# Swapping side chains on a minibinder for a MarR family regulator

The surface this binder covers is almost entirely helical, a spread of leucines, alanines, valines and tyrosines mixed with charged side chains. It belongs to a DNA-binding transcriptional regulator of the MarR family, from Propionibacteriales. The 63-residue minibinder meets it mainly with an N-terminal loop and the first and third of its three helices.

Target sequence: MGTAVRNLRSLILAGEYYRQAVSEAIGLGTTETQALSYLAVHGESGQSLLARDLGLTSSASTSLVDRLERQGVAERVRHPHDRRRLIVRLTDRGRAVVEESYAWLASTLEQVEPDELEHVSAILAFLADDLKTRTAGRQASGWRGLTHALPV

Starting binder: MKKKYSFNFNFDDPDDRKQFDLAKQYVKAVRDGDKDKIKEIVDKGDMYKILVFILAMIIFGVD

Predicted structure:
Amino acid sequence: MGTAVRNLRSLILAGEYYRQAVSEAIGLGTTETQALSYLAVHGESGQSLLARDLGLTSSASTSLVDRLERQGVAERVRHPHDRRRLIVRLTDRGRAVVEESYAWLASTLEQVEPDELEHVSAILAFLADDLKTRTAGRQASGWRGLTHALPV
Amino acid sequence: MKKKYSFNFNFDDPDDRKQFDLAKQYVKAVRDGDKDKIKEIVDKGDMYKILVFILAMIIFGVD
Repeated sequence: MGTAVRNLRSLILAGEYYRQAVSEAIGLGTTETQALSYLAVHGESGQSLLARDLGLTSSASTSLVDRLERQGVAERVRHPHDRRRLIVRLTDRGRAVVEESYAWLASTLEQVEPDELEHVSAILAFLADDLKTRTAGRQASGWRGLTHALPV
Repeated sequence: MKKKYSFNFNFDDPDDRKQFDLAKQYVKAVRDGDKDKIKEIVDKGDMYKILVFILAMIIFGVD
């Protein structure tokens, strides 16, 4: 029990540190980094679809894409067959950032034996989803005890 | 110089997009306890790439 909890805490802290280091290196915030990963994985996307999938309002997505363009990591282009559609895609610079960050993640996973890949994947998927679900439940029903532990 | 575990993430590669879609389905199947779906994904997916995408979704908050 104590070892598993300590290891989970260590992984969470290391992941946060890594995400912050990537964001700091490219001069972007968490939402911008999330958008870059989205575009890398899903490919170029309509701006309204990007906004919906990231949970952003239309105005927030416009501001986000403006910041990505200003940093040279993404760009807007018009759809070749529907001029009213704007497509957001990674630039070469944006691709390089994501590829580098994912290559580092892939290298940390190279120590997993091939016959353990399924087991590790199942554990990570379960823990991540279970924690997200429990957090959402607590936000809906309240945080009994935590509010007395927090400083101002 | 090095080449063993070079995960060259390329958004133009349909296979990388497929493995991400499978990673999303895998997470949902584990959540739902859908063992038949889990087996289907393991049989047809690249579990190394799927694991990389699961970790990336956790760290970068991408679904």

Each round makes one or more swaps in the baseline, the best binder so far. All structures and outcomes here come from comparing computer predictions, and none is measured.

## Round 1: Phe11→Met + Leu55→Ile

In the binder's loop, Phe11 rests on the target's Ala40, Gly43, Leu90 and Arg95. Leu55, in helix 3, touches target Leu105 and Leu109. Is the variant at least as good as the baseline?

No, it is predicted to fall short. Met11 loses target Gly43, while Ile55 adds target Leu124. These small shifts don't explain the drop, and the starting design stays.

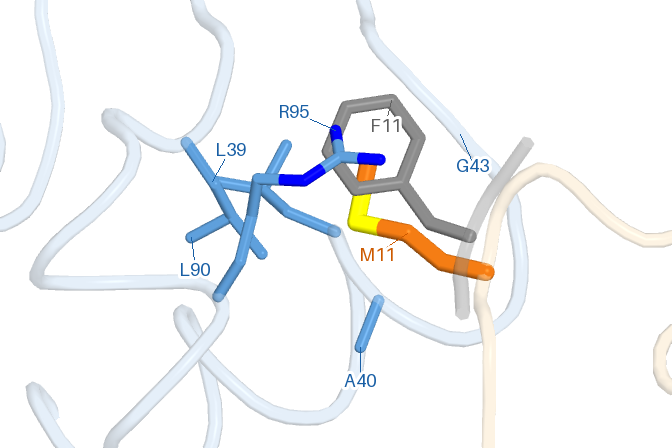
Phe11→Met near target Ala40, Leu90 and Arg95, with the old side chain gray, the new one orange and target residues blue. In every panel, a dashed line is a polar contact in that particular model; the discussion ignores those that don't recur across predictions.

## Round 2: Phe9→Arg + Arg31→Lys + Ala56→Asn

Loop residue Phe9 lies against the target's Ala40, Val98, Glu99 and Tyr102. Arg31, in helix 1, forms a salt bridge with target Asp129, and Ala56, in helix 3, touches target Tyr102. Would these swaps leave binding unaffected?

No, predicted binding drops sharply, and the binder can't be placed reliably. Putting a charge on Phe9's largely nonpolar patch may be costly, but any of the three could be responsible.

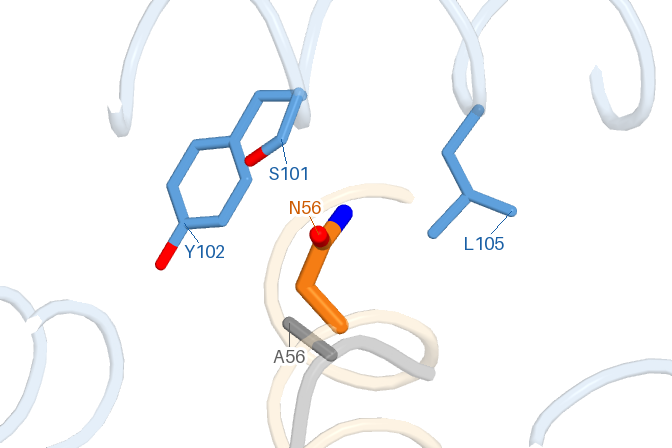
Ala56→Asn beside target Ser101, Tyr102 and Leu105.

## Round 3: Arg17→Lys + Val42→Ala

Arg17, in helix 1, only grazes the target's Val41, His42 and Gly43. The binder's Val42, in helix 2, leans on target Glu118. True or false: this variant binds less tightly than the baseline?

False; predicted binding is roughly equal, and the baseline stays. Lys17 makes no lasting contact and Ala42 still reaches target Glu118, so little seems to have been given up.

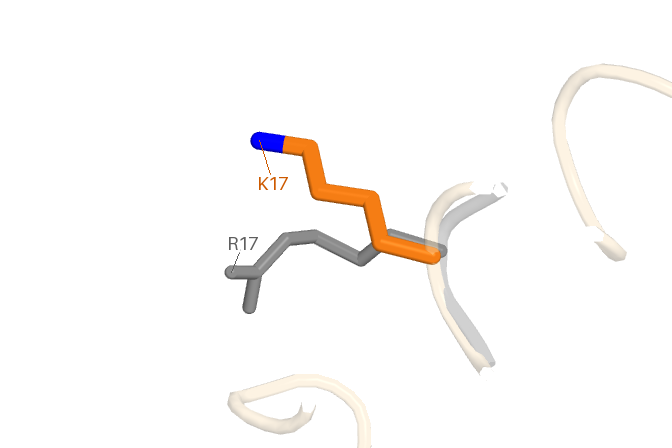
Arg17→Lys, with the old binder laid onto the new pose and no target residue close enough to draw.

## Round 4: Phe9→Leu + Leu51→Ile

Phe9 spans the target's Ala40, Val98, Glu99 and Tyr102, while Leu51, in helix 3, meets target Leu109, Val120 and Ser121. Does this pair measure up to the baseline?

No, it falls far short in the prediction. Leu9 keeps only target Tyr102, and Ile51 trades target Val120 for Leu117. The binder's Met47 and Ile54 also lose contacts, suggesting that helix 3 sits differently, though neither swap is tested alone.

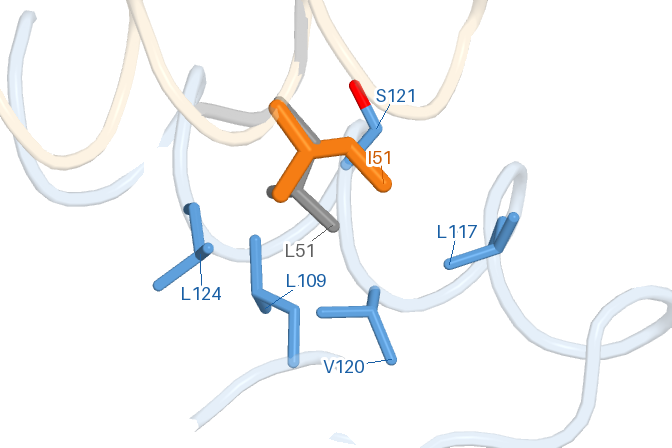
Leu51→Ile among target Leu109, Leu117, Val120 and Ser121.

## Round 5: Arg17→Glu + Leu55→Ile

This pair reverses the charge of Arg17, at the fringe of the target's Val41 to Gly43, and reshapes Leu55, which sits on target Leu105 and Leu109. Is binding left as it was?

No, it is predicted to fall steeply, with no dependable pose. Ile55 also features in round 1's milder loss. It branches closer to the backbone than leucine and may fit poorly, with the charge reversal perhaps adding to the cost.

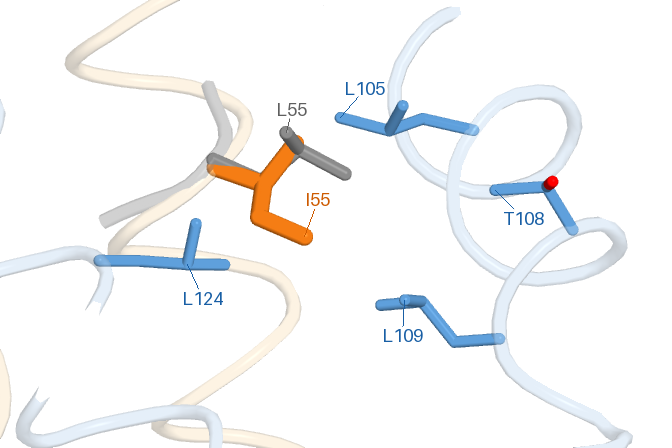
Leu55→Ile near target Leu105, Thr108, Leu109 and Leu124.

## Round 6: Tyr48→Phe

Tyr48, in helix 3, nestles against the target's Ala106, Leu109 and Leu117 and hydrogen-bonds to that alanine's backbone. True or false: removing its hydroxyl weakens binding?

False; the variant is predicted to bind more tightly and becomes the baseline. Phe48 keeps those neighbors and adds target Glu110. The binder's Tyr5 now reaches target Pro114 and Leu117 and hydrogen-bonds to the backbone of target Val112. A plain ring probably lets helix and loop settle better, outweighing the lost bond.

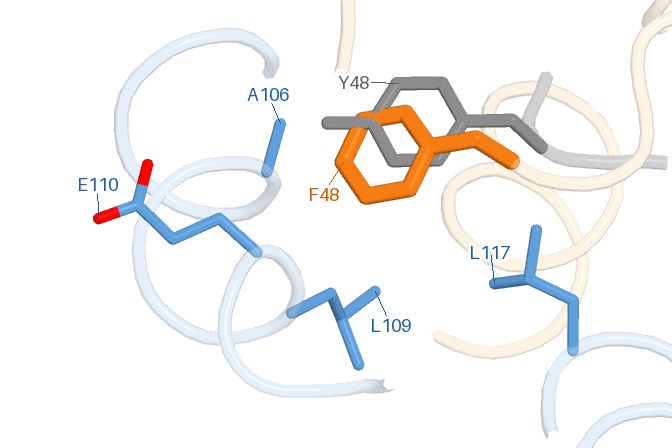
Tyr48→Phe against target Ala106, Leu109, Glu110 and Leu117.

## Round 7: Phe60→Tyr

At the end of helix 3, Phe60 is surrounded by the target's Tyr18, Arg19, Ser37 and Tyr102. Can tyrosine do at least as well?

No, the prediction is far worse and yields no trustworthy pose. There are no new contacts to read, but the site may lack room or a partner for the added hydroxyl.

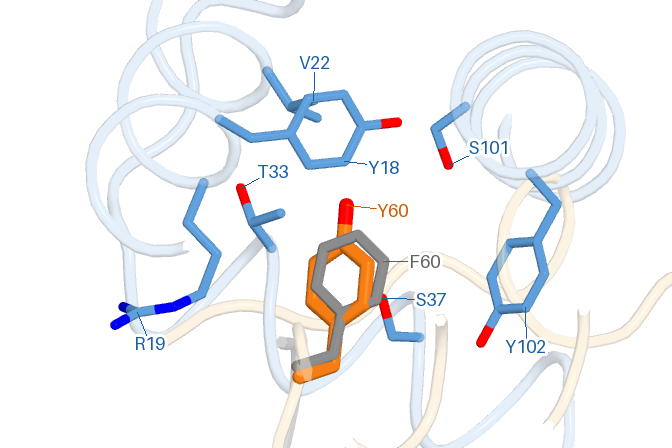
Phe60→Tyr laid onto the earlier design's pose, among target Tyr18, Arg19, Val22, Ser37 and Tyr102.

## Round 8: Phe48→Tyr + Val52→Phe + Asp63→Pro

Phe48 and its helix neighbor Val52 share the target's Ala106 and Leu109. The terminal Asp63 forms a salt bridge with target Lys132 and a backbone hydrogen bond with target His42. Would binding be unchanged?

No, modelled binding drops a long way. Phe52 adds target Tyr102 and Leu105, but Pro63 gives up the salt bridge and the binder's Tyr5 loses its round 6 gains. Restoring Tyr48 likely explains part of the loss.

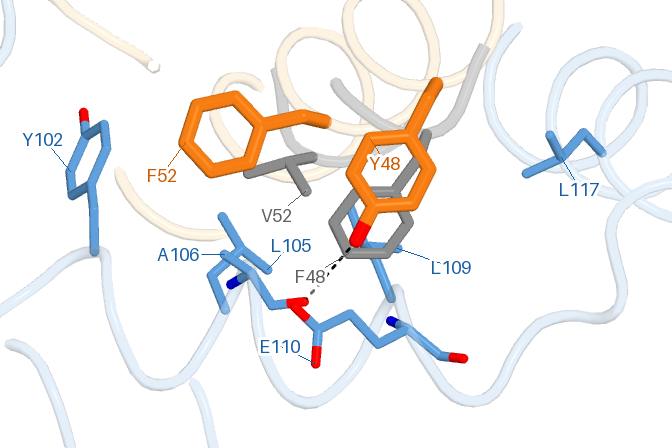
Phe48→Tyr + Val52→Phe beside target Tyr102, Leu105, Ala106 and Leu109.

## Round 9: Tyr5→Glu + Phe9→Tyr + Ile59→Phe

In the loop, Tyr5 touches the target's Glu110, Val112, Pro114 and Leu117, and Phe9 now meets target Tyr102 and Ala106. Ile59, in helix 3, covers target Gly15. Is it true that this variant binds less tightly?

No, computed binding is about equal, so the baseline stands. Glu5 nearly leaves the interface and Tyr9 keeps only target Tyr102, while Phe59 extends to target Leu11, Trp104 and Leu105. The gains and losses may cancel.

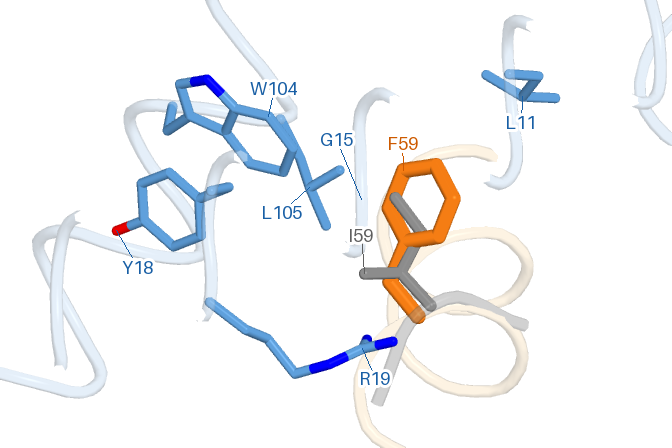
Ile59→Phe near target Leu11, Gly15, Trp104 and Leu105.

## Round 10: Tyr26→Lys

Tyr26, in helix 1, lies across the target's Ser121, Ala122 and Ala125 and hydrogen-bonds to the target backbone at Glu118 and Ala122. Does lysine keep up with the baseline?

No, it is predicted to fall far behind, and the binder's position becomes uncertain. Small residues offer a shallow surface, which a flat ring probably covers better than a flexible, charged chain.

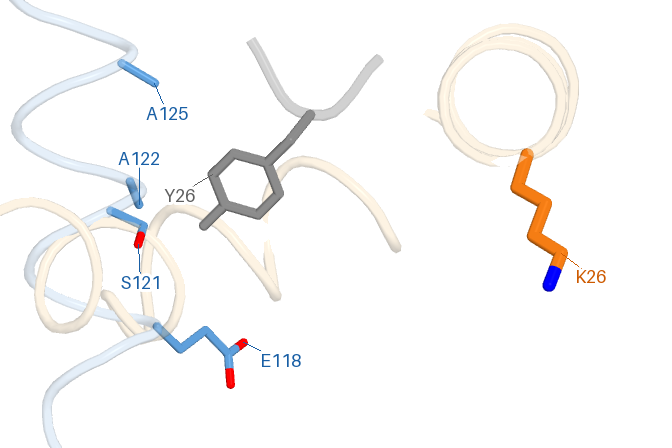
Tyr26→Lys laid onto the earlier design's pose, by target Glu118, Ser121, Ala122 and Ala125.

## Round 11: Arg17→Lys + Phe48→Leu

Arg17 skims the target from Leu39 to Gly43, while Phe48 presses on target Ala106, Leu109, Glu110 and Leu117. Does binding stay the same?

No, the predicted drop is large. Lys17 remains peripheral, Leu48 loses target Ala106 and Glu110, and the binder's Tyr5 sheds much of its contact. Since Lys17 is tolerated in round 3, the missing ring is the likelier cause.

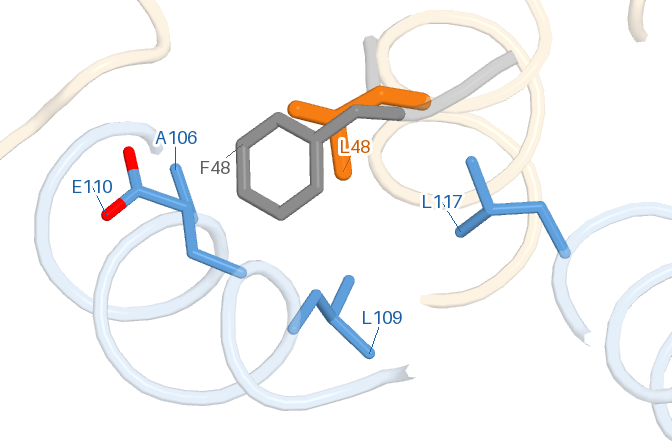
Phe48→Leu with target Ala106, Leu109, Glu110 and Leu117.

## Round 12: Ile38→Arg + Ala56→His

Ile38, in helix 2, has no consistent partner on the target, and little Ala56 touches only target Tyr102. True or false: the new pair binds less tightly?

False; predicted binding is tighter, and both swaps join the baseline. Arg38 forms a salt bridge with target Glu118. His56 hydrogen-bonds to target Ser101 and lies against target Tyr102 and Leu105. Each seems to use an opening its predecessor missed, so the credit can't be divided.

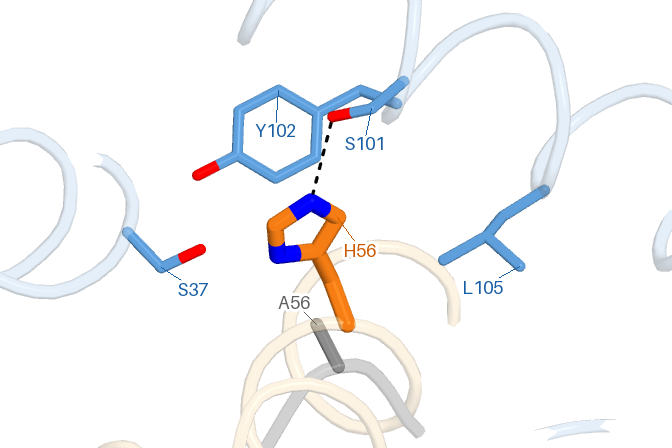
Ala56→His among target Ser37, Ser101, Tyr102 and Leu105.

## Round 13: Phe11→Tyr + Val30→Ser + Ile59→Thr

Phe11 contacts the target's Ala40, Arg95, Val98 and Glu99. Val30, in helix 1, meets target Ala125 and Phe126, and Ile59 meets target Gly15, Tyr18 and Leu105. Can this more polar trio match the baseline?

No, it is predicted to miss by a wide margin. Tyr11 leaves target Ala40 and Val98, Ser30 hardly reaches the target, and Thr59 loses target Leu105. The binder's Arg38 also loses its salt bridge. Thinner nonpolar packing at several sites is a plausible cause.

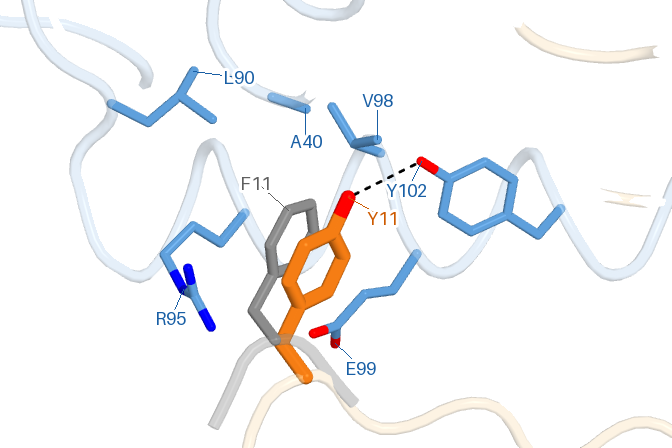
Phe11→Tyr near target Ala40, Arg95, Glu99 and Tyr102.

## Round 14: Tyr26→Phe

Tyr26 now rests on the target's Glu118, Ser121 and Ala122, with hydrogen bonds to the glutamate and the alanine. Would losing its hydroxyl leave binding unaffected?

Yes, essentially unaffected in the prediction, and the swap isn't carried forward. Phe26 covers the same residues without those bonds, which suggests the ring matters more than the hydroxyl.

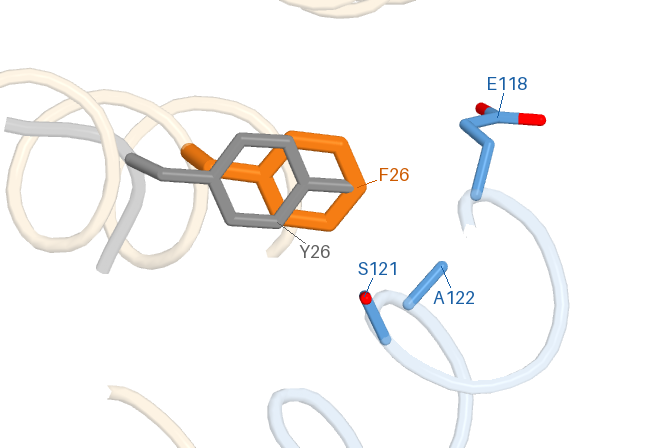
Tyr26→Phe against target Glu118, Ser121 and Ala122.

## Round 15: Tyr5→Ile + Met47→Val + Leu55→Phe

Tyr5 lies along the target's Glu110, Val112, Pro114 and Leu117. In helix 3, Met47 touches target Leu117 and Glu118, and Leu55 touches target Leu105 and Leu109. True or false: this variant binds less tightly?

True, predicted binding is weaker. Val47 keeps its partners and Phe55 adds target Leu11, but Ile5 has no stable contact, and the binder's Lys4 loses a salt bridge to target Glu113. A loosened N-terminus may contribute, although round 9 loses Tyr5 at no net cost.

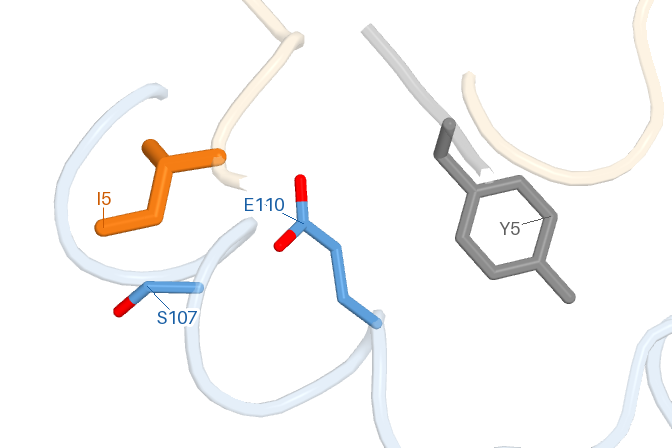
Tyr5→Ile near target Ser107 and Glu110, with the old binder laid onto the new pose.

## Round 16: Phe9→Ile + Phe11→Leu + Tyr26→Phe

Phe9 touches the target's Glu99 and Tyr102, and Phe11 its Ala40, Arg95, Val98 and Glu99. Tyr26 still covers target Glu118, Ser121 and Ala122. Does this combination clear the bar set by the baseline?

Yes, it is predicted to surpass it, and all three swaps are kept. The new side chains have the same neighbors, while the binder's Asp12 gains a salt bridge to target Arg95 and its Arg17 hydrogen-bonds to the backbone of target Val41. Phe26 alone is neutral, so the smaller loop residues probably help by letting nearby polar groups settle in.

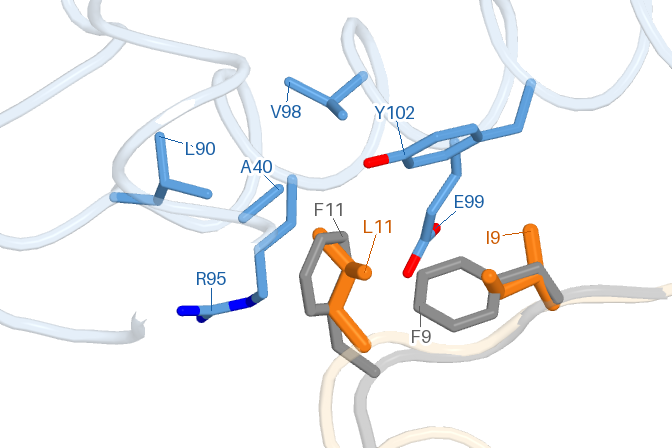
Phe9→Ile + Phe11→Leu beside target Ala40, Arg95, Val98, Glu99 and Tyr102.

## Round 17: Phe7→Tyr + Phe26→Ile + Ile59→Met

Loop residue Phe7 covers the target's Tyr102, Ala103 and Ala106. Phe26 sits on target Glu118, Ser121 and Ala122, and Ile59 on target Gly15, Tyr18 and Leu105. Is binding indifferent to these swaps?

No, computed binding falls sharply. Tyr7 keeps only target Ala106, Ile26 loses its hold, and Met59 gives up target Tyr18 and Leu105. Losing the ring at position 26 echoes round 10, though all three may contribute.

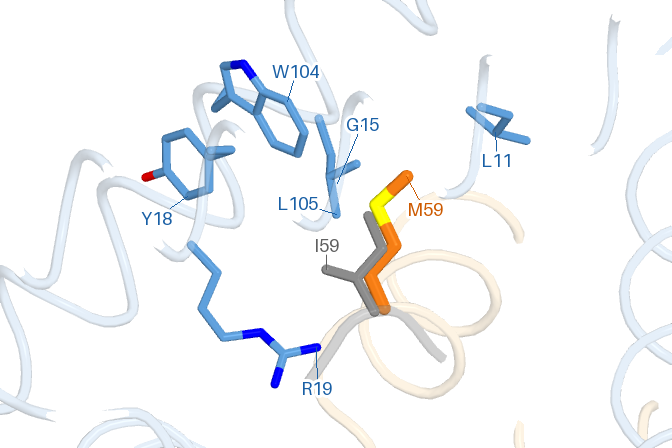
Ile59→Met near target Gly15, Tyr18, Arg19 and Leu105.

## Round 18: Val42→Thr

The binder's Val42 leans on the target's Glu118, and threonine has a similar shape with a hydroxyl replacing a methyl. True or false: the swap weakens binding?

False; predicted binding is roughly equal, and valine stays. Thr42 keeps the same contact, so, as with alanine in round 3, this position appears undemanding.

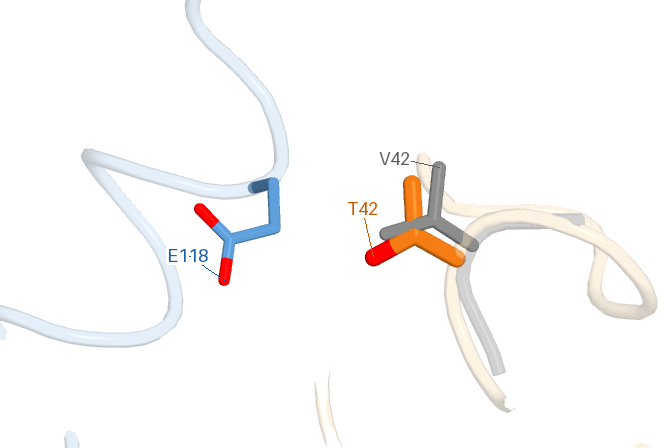
Val42→Thr beside target Glu118.

## What this target wants from a binder

The best design comes from round 16 and is predicted to bind far better than the start, with a confidently modelled interface. It carries Phe9→Ile + Phe11→Leu + Tyr26→Phe + Ile38→Arg + Tyr48→Phe + Ala56→His.

Final binder: MKKKYSFNINLDDPDDRKQFDLAKQFVKAVRDGDKDKRKEIVDKGDMFKILVFILHMIIFGVD

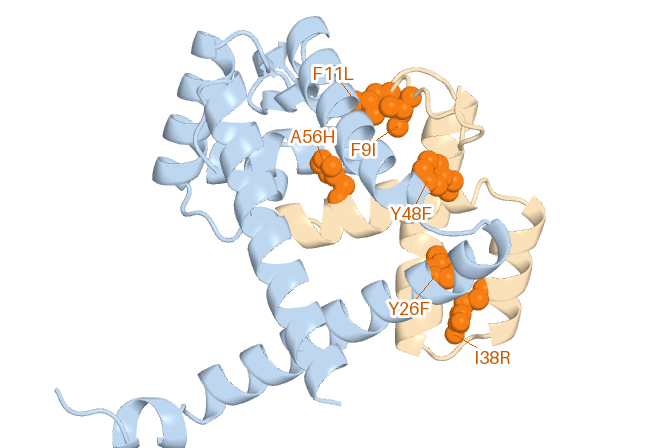
The final complex, with the target pale blue, the binder pale orange and side chains that differ from the start as orange spheres.

The predictions favor a largely nonpolar helix 3 as the core of the interface. The binder's Phe48, Leu51, Val52 and Leu55 gather around target Leu109, while its Ile59 and Phe60 meet the surface around target Tyr18. Phenylalanine beats tyrosine at both 48 and 60. Every variant altering 51, 52 or 55 fares worse, though always alongside other swaps.

Around that core, they favor an aromatic ring at binder position 26 and the pairing of Ile9 with Leu11 in the loop. Smaller isn't automatically better there, since variants carrying Leu9 or Met11 lose ground. Polar side chains appear useful where they reach a partner: Arg38 with target Glu118, and His56 with target Ser37 and Ser101. Binder position 42 tolerates alanine or threonine.

The predictions argue against adding a hydroxyl at binder position 48 or 60, removing the ring at 26 or 48, and making several nonpolar contacts polar at once.